Q: A histidine on a strand of ferrous iron transport protein A, from the Bacteroidota/Chlorobiota group, faces the CDR3 loop of a nanobody binder.

The target's sequence is: MPLHRTKKGQRIRIHSMPHGPLRAQFIRMGISEGDSATCFERLPGGTVVLQKNRQQIAIGRSLANEILIVIVDESKD

The starting nanobody is: QVQLQESGGGLVQPGGSLRLSCAASGSVSSIEQMGWYRQPPGKQREWVATITRYGTTVYADSVKGRFAISRDNAKNTVYLQMNDLKPEDTAVYYCNAILRRSISWGQGTQVTVSS

Predicted structure:
Amino acid sequence: MPLHRTKKGQRIRIHSMPHGPLRAQFIRMGISEGDSATCFERLPGGTVVLQKNRQQIAIGRSLANEILIVIVDESKD
Amino acid sequence: QVQLQESGGGLVQPGGSLRLSCAASGSVSSIEQMGWYRQPPGKQREWVATITRYGTTVYADSVKGRFAISRDNAKNTVYLQMNDLKPEDTAVYYCNAILRRSISWGQGTQVTVSS
């Protein structure tokens, strides 16, 4: 599902990112495919704030709509 | 790896209902998440609904309250119950399965809502 559709409190894993300049921008922000994070907040206008370890990362709506994520349930199997 | 087979598409009048099915085969234990996407005529593919391996469901705002995603683990099949269908729901509907490092897609099934 798109990252832009995540909700506050959801724990997610980054599955796929767009190719090209947007991908390089995400990597510079410290976001890589396979990374886990929590949706810390959704701001007006569609910005998603991710909590990754000690870092909060703000991702605008257009960028967040191009990132594919998986909702991670932390239940142990 | 994982093969997906959609079924249940068709022609329906506004206000009608359809149930789509997506049967998974192959390495089904590797599936982390399944979902439905749709591609309206002349538009980009858009996300519709998601179900996790633990049964958590999430919906696009445009379909919330009208569509329901569910799973039958015994049959490795995910369903999309579509109620109160509208002309704007007309699209090719695709099932997907998210694996750790890949995405599997079905071939698509046409849904047409027209009077």

How do they meet?

A: Every structure here, and every gain or loss in affinity, is a computed estimate rather than a measurement. Numbering is sequential along each chain, with no antibody scheme. That histidine, the target's His15, packs against the binder's Ile98 and Ile103. In CDR1, Glu32 forms a salt bridge with target Arg13, while Gln33 hydrogen-bonds to the target backbone at Ile69 and Ile71. CDR2 reaches target Met1, Ile71 and Asp73, and framework Trp47 covers target Met1, Pro2 and Arg5.

Q: Does changing the binder's threonine 50 to tryptophan give better predicted affinity than the start?

A: No, far poorer. Thr50, in CDR2, rests against target Met1, and with tryptophan no reliable complex emerges. The large ring may simply not fit. The start remains the working design.

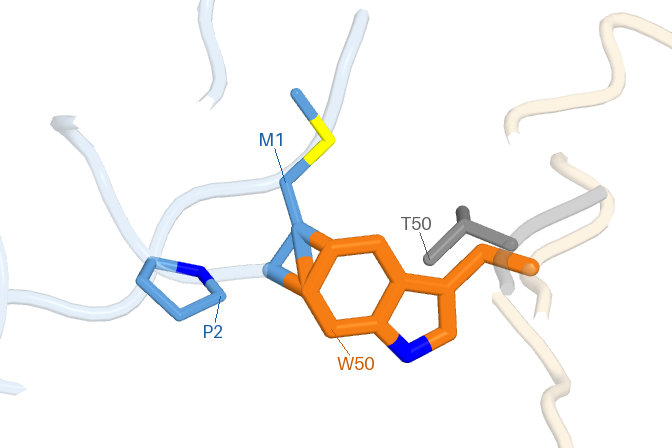
Threonine 50 to tryptophan near target Met1 and Pro2, with the old side chain gray, the new one orange and target residues blue. Only one of the repeated predictions is pictured each time, with dashes for its possible hydrogen bonds; only those that persist from model to model count as bonds in the text.

Q: Is glutamate 32 to glycine, with tyrosine 54 to methionine, expected to increase affinity?

A: No, a large decrease is expected. The variant gives up the carboxylate paired with target Arg13 and the ring lying against target Asp73, and it cannot be placed with confidence. Either loss could be responsible.

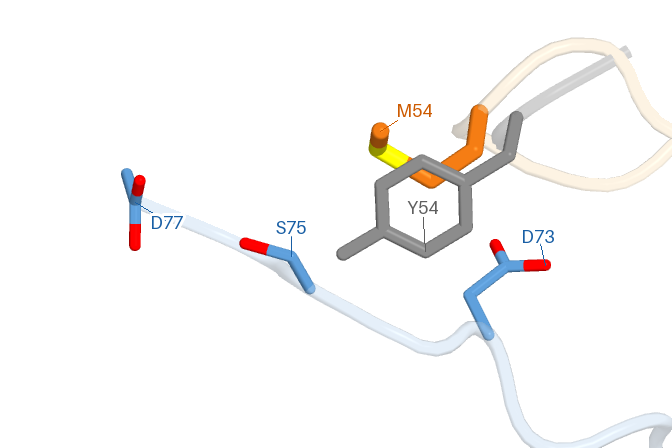
Tyrosine 54 to methionine, near target Asp73, Ser75 and Asp77.

Q: Does the isoleucine 103 to proline variant lose or gain predicted affinity?

A: It loses affinity. Proline still touches target His15, as isoleucine does. Elsewhere, binder Val58 leaves target Met1, and binder Arg100 moves away from the similarly charged target Arg13. These changes pull in opposite directions and do not clearly explain the loss.

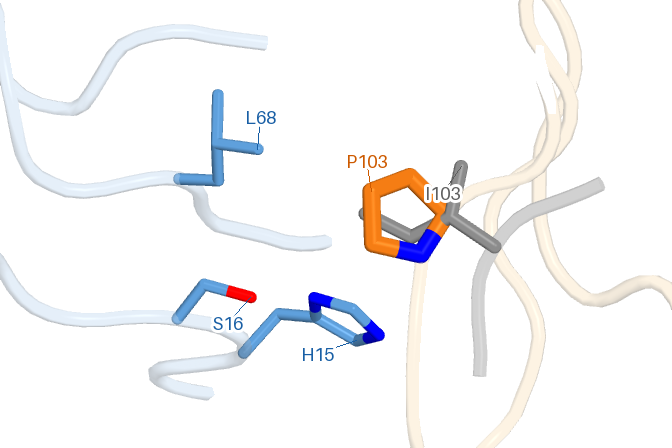
Isoleucine 103 to proline, near target His15, Ser16 and Leu68.

Q: How do you rate isoleucine 98 to leucine together with leucine 99 to alanine?

A: Beneficial, according to the prediction, and this becomes the working design. Position 98 still packs against target His15 and Val70. Position 99 keeps its hydrogen bond to His15, which comes from the backbone and needs no long side chain. The binder loses the packing of Val58 on target Met1 and of Ile103 on His15, but also the close approach of Arg100 to target Arg13. Less repulsion may help, though this variant cannot separate the two substitutions.

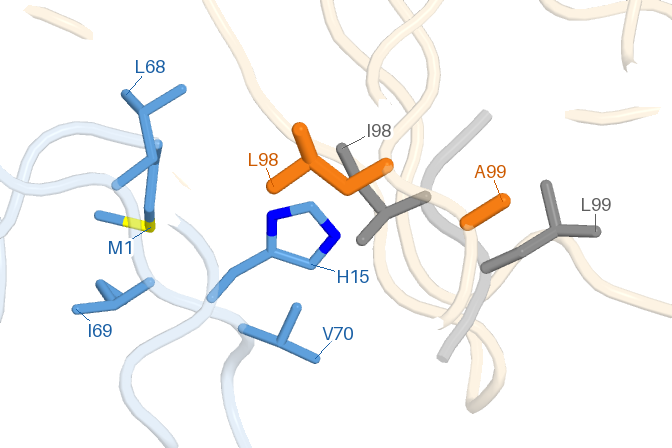
Isoleucine 98 to leucine and leucine 99 to alanine, near target His15, Leu68 and Val70.

Q: On this background, does isoleucine 103 to proline bring about stronger modelled binding?

A: Yes, stronger binding is predicted, and proline is kept. Ile103 now only grazes target His15, Ser16 and Leu68, whereas Pro103 settles against the nonpolar Leu68. The substitutions at 98 and 99 probably reposition the loop so that a compact, rigid ring suits it. The same substitution can thus hurt or help depending on its neighbours.

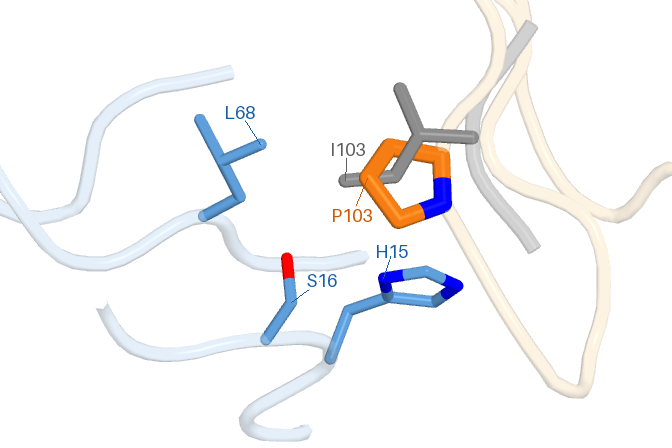
Isoleucine 103 to proline, beside target His15, Ser16 and Leu68.

Q: Does threonine 52 to serine, with leucine 98 to histidine, give better predicted affinity than the working design?

A: No, poorer. Ser52 still meets target Ile71 but lacks threonine's packing and hydrogen bond with target Asp73. His98 retains leucine's contacts with target His15, Leu68 and Val70, adding hydrogen bonds to His15 and the backbone of target Met1. Binder Thr50 gains contact with Met1, while binder Tyr37 leaves target Pro2. The new bonds may not repay the lost contacts or the cost of burying a polar ring.

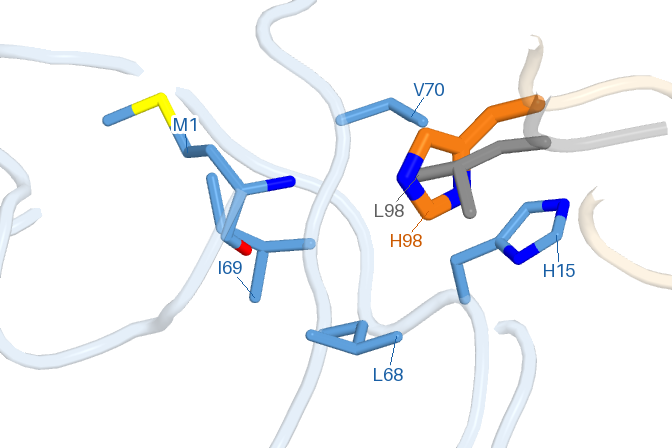
Leucine 98 to histidine, near target Met1, His15, Leu68 and Val70.

Q: Is leucine 98 to isoleucine, with serine 102 to asparagine, expected to increase affinity?

A: No, a large decrease is expected. Ile98 reaches target His15 and Val70 but misses Leu68, and binder Tyr37 again leaves target Pro2. Ser102 only brushes His15, and asparagine finds no lasting partner. The lost nonpolar packing is a plausible cause.

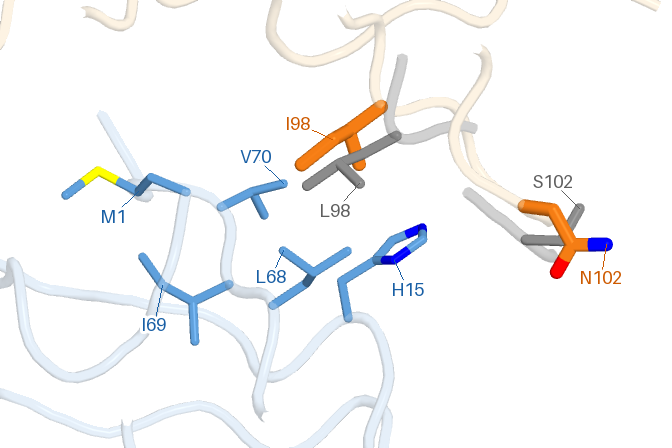
Leucine 98 to isoleucine and serine 102 to asparagine, near target His15, Leu68 and Val70.

Q: Does the threonine 52 to phenylalanine variant lose or gain affinity?

A: It is predicted to lose. Phenylalanine keeps target Ile71 and adds Met1, but gives up Asp73, having no hydroxyl to offer it. Binder Pro103 also comes off target Leu68. Extra bulk here appears to be a poor trade.

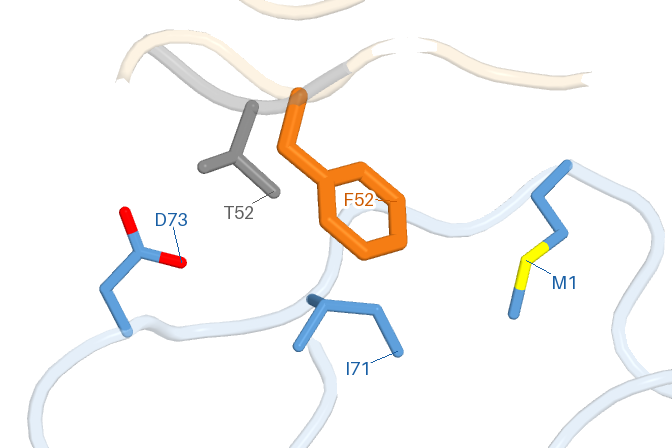
Threonine 52 to phenylalanine, near target Met1, Ile71 and Asp73.

Q: How do you rate leucine 98 to isoleucine alone?

A: Very harmful to predicted binding. Ile98 holds only target His15, losing Leu68 and Val70, and a new backbone hydrogen bond from binder Arg100 to His15 does not compensate. The two side chains are isomers, so shape probably matters: leucine branches farther from the backbone and may spread better across this patch. This also suggests that Leu98 contributes to the earlier gain alongside Ala99.

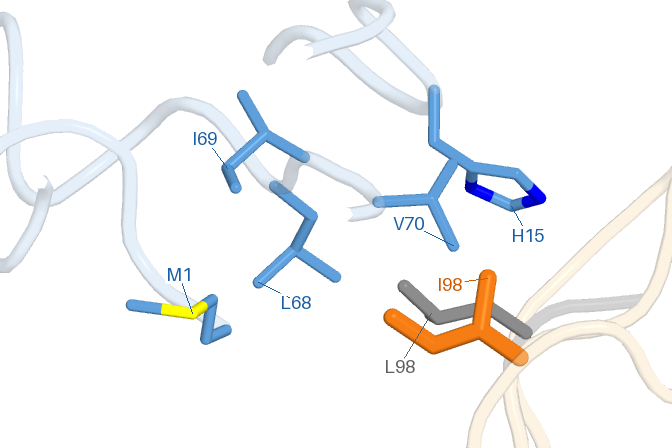
Leucine 98 to isoleucine, near target His15, Leu68 and Val70.

Q: Does leucine 98 to proline, with alanine 99 to glycine, bring about stronger binding?

A: No, modelled binding weakens sharply, and no dependable arrangement is found. Leu98 supplies packing and Ala99 a backbone hydrogen bond to target His15. Proline restricts the backbone while glycine loosens it, so together they may distort this stretch of CDR3.

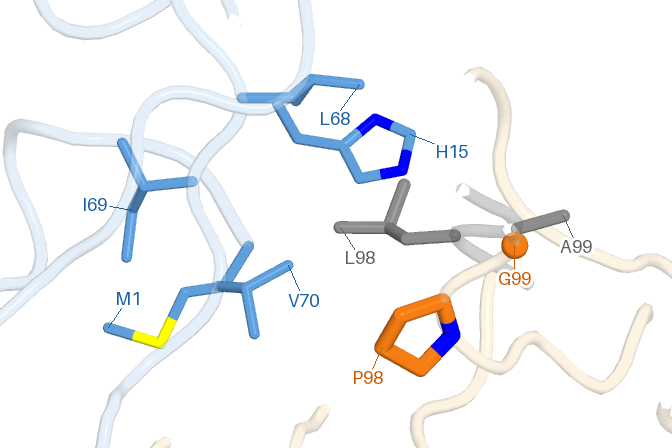
Leucine 98 to proline and alanine 99 to glycine, near target His15, Leu68 and Val70.

Q: Does threonine 56 to tyrosine, with leucine 98 to histidine, give better predicted affinity?

A: No, far poorer. Thr56 hardly reaches target Asp73, while Leu98 is well packed. With a bulky ring at one and a polar ring at the other, the complex is too uncertain to read contacts from or to divide the blame.

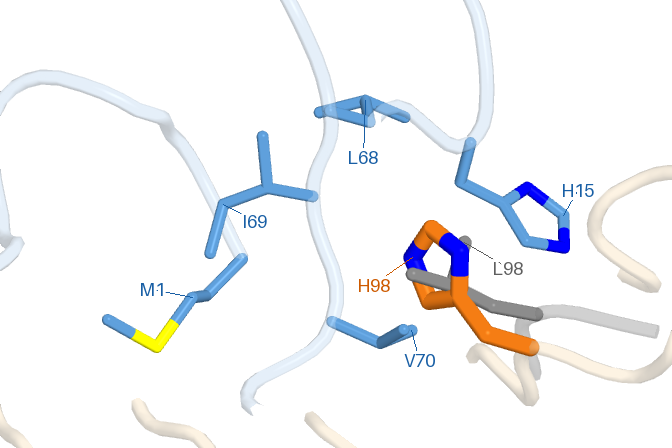
Leucine 98 to histidine, beside target His15, Leu68 and Val70.

Q: Is tyrosine 54 to arginine, with leucine 98 to alanine, expected to increase affinity?

A: No, a decrease is expected. Arg54 skims target residues Glu74 through Asp77 instead of resting on Asp73. Ala98 keeps target His15 but seems too short for Leu68 and Val70. Both positions lose packing, although binder Pro103 picks up target Ser16.

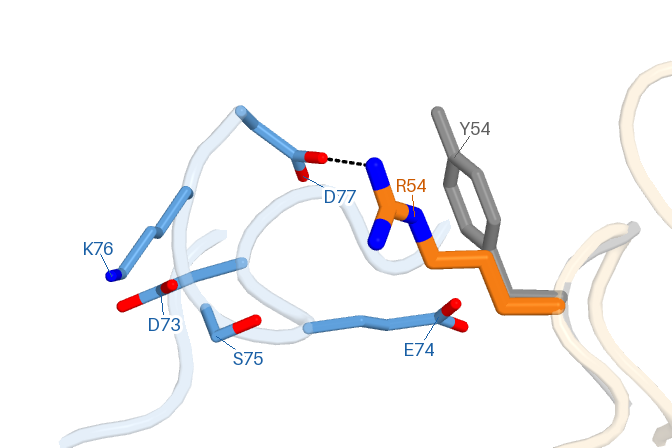
Tyrosine 54 to arginine, near target residues Asp73 through Asp77.

Q: Does the variant with threonine 56 to glutamate and serine 102 to glycine lose or gain affinity?

A: It gains a great deal of predicted affinity and becomes the working design. Where threonine merely brushes target Asp73, Glu56 forms a salt bridge with target Lys76, despite lying near Asp73's negative charge. Binder Tyr54 adds packing on target Val72 and a hydrogen bond to the Asp73 backbone, and binder Thr50 meets target Met1. Gly102, like serine, scarcely touches target His15. The contacts point toward glutamate, but neither substitution is tested alone.

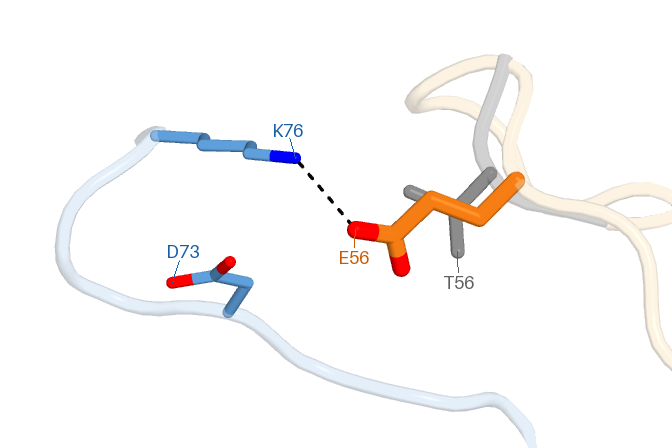
Threonine 56 to glutamate, near target Asp73 and Lys76.

Q: How do you rate tyrosine 54 to arginine with leucine 98 to tyrosine?

A: Very harmful, by prediction, with no trustworthy placement on the target. Tyr54 now lies against target Val72, Asp73, Lys76 and Asp77, hydrogen-bonding to Asp77 and the Asp73 backbone. Flexible arginine probably cannot reproduce that fit, and tyrosine may crowd the space that Leu98 fills.

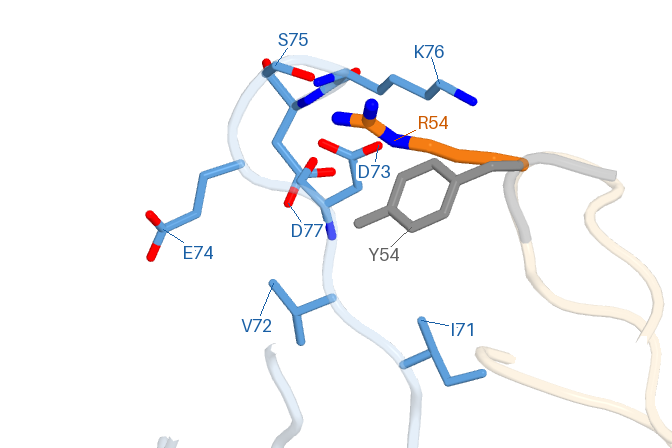
Tyrosine 54 to arginine, laid onto the earlier design's pose, near target Val72, Asp73, Lys76 and Asp77.

Q: Does tyrosine 54 to glutamate, with leucine 98 to asparagine, bring about stronger binding?

A: No, predicted binding weakens greatly, and the complex is again uncertain. Glutamate would replace the ring with a negative charge near target Asp73 and Asp77. Asparagine would put a polar amide against target Leu68 and Val70. Either mismatch could matter.

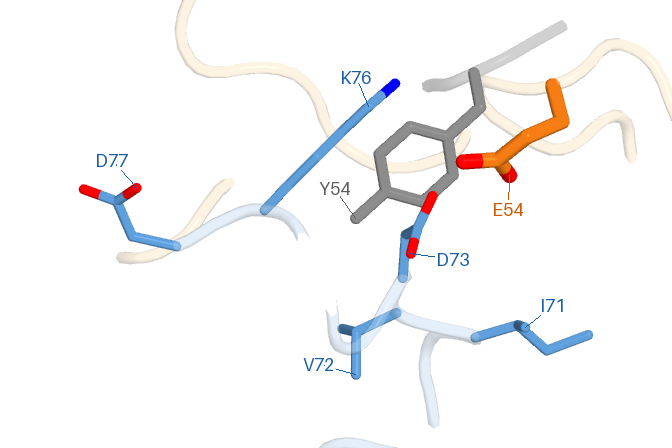
Tyrosine 54 to glutamate, near target Val72, Asp73, Lys76 and Asp77.

Q: Does leucine 98 to serine give better predicted affinity than the working design?

A: No, poorer. Small, polar Ser98 retains target His15 but loses Leu68 and Val70, which probably accounts for the decline. Binder Pro103 gains contact with His15, while binder Tyr37 leaves target Pro2. The contacts do not explain why serine costs less here than isoleucine does on the earlier background.

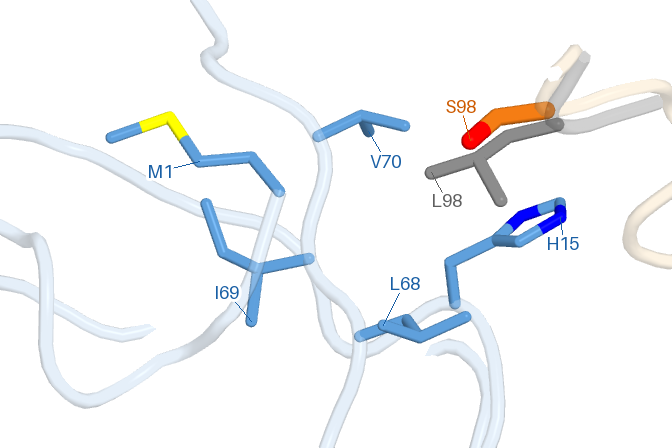
Leucine 98 to serine, near target His15, Leu68 and Val70.

Q: Which design comes out best overall?

A: The one carrying Glu56, Leu98, Ala99, Gly102 and Pro103. It is predicted to bind far better than the start, with a confidently modelled interface.

Its sequence is: QVQLQESGGGLVQPGGSLRLSCAASGSVSSIEQMGWYRQPPGKQREWVATITRYGETVYADSVKGRFAISRDNAKNTVYLQMNDLKPEDTAVYYCNALARRGPSWGQGTQVTVSS

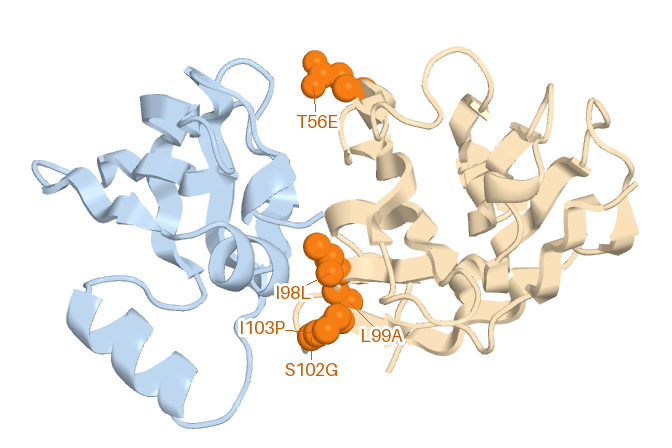
The whole final complex, with the target pale blue, the binder pale orange and side chains that differ from the start as orange spheres.

Q: What does this target want from a binder?

A: In CDR3, the predictions favor leucine at 98, spanning target His15, Leu68 and Val70. Alanine suffices at 99 for the backbone hydrogen bond, and with those two in place, proline at 103 fits against Leu68. In CDR2, they favor threonines at 50 and 52, tyrosine at 54 along the target loop from Val72 to Asp77, and glutamate at 56 facing target Lys76, a gain seen only together with Gly102. The binder's Glu32, Gln33 and Trp47 hold the same partners in the starting and final designs, though none is tested alone.

The predictions argue against large aromatics at 50 or 52, and against isoleucine or serine at 98. Every paired substitution that removes Tyr54 or Leu98 also fares worse, even when it adds hydrogen bonds.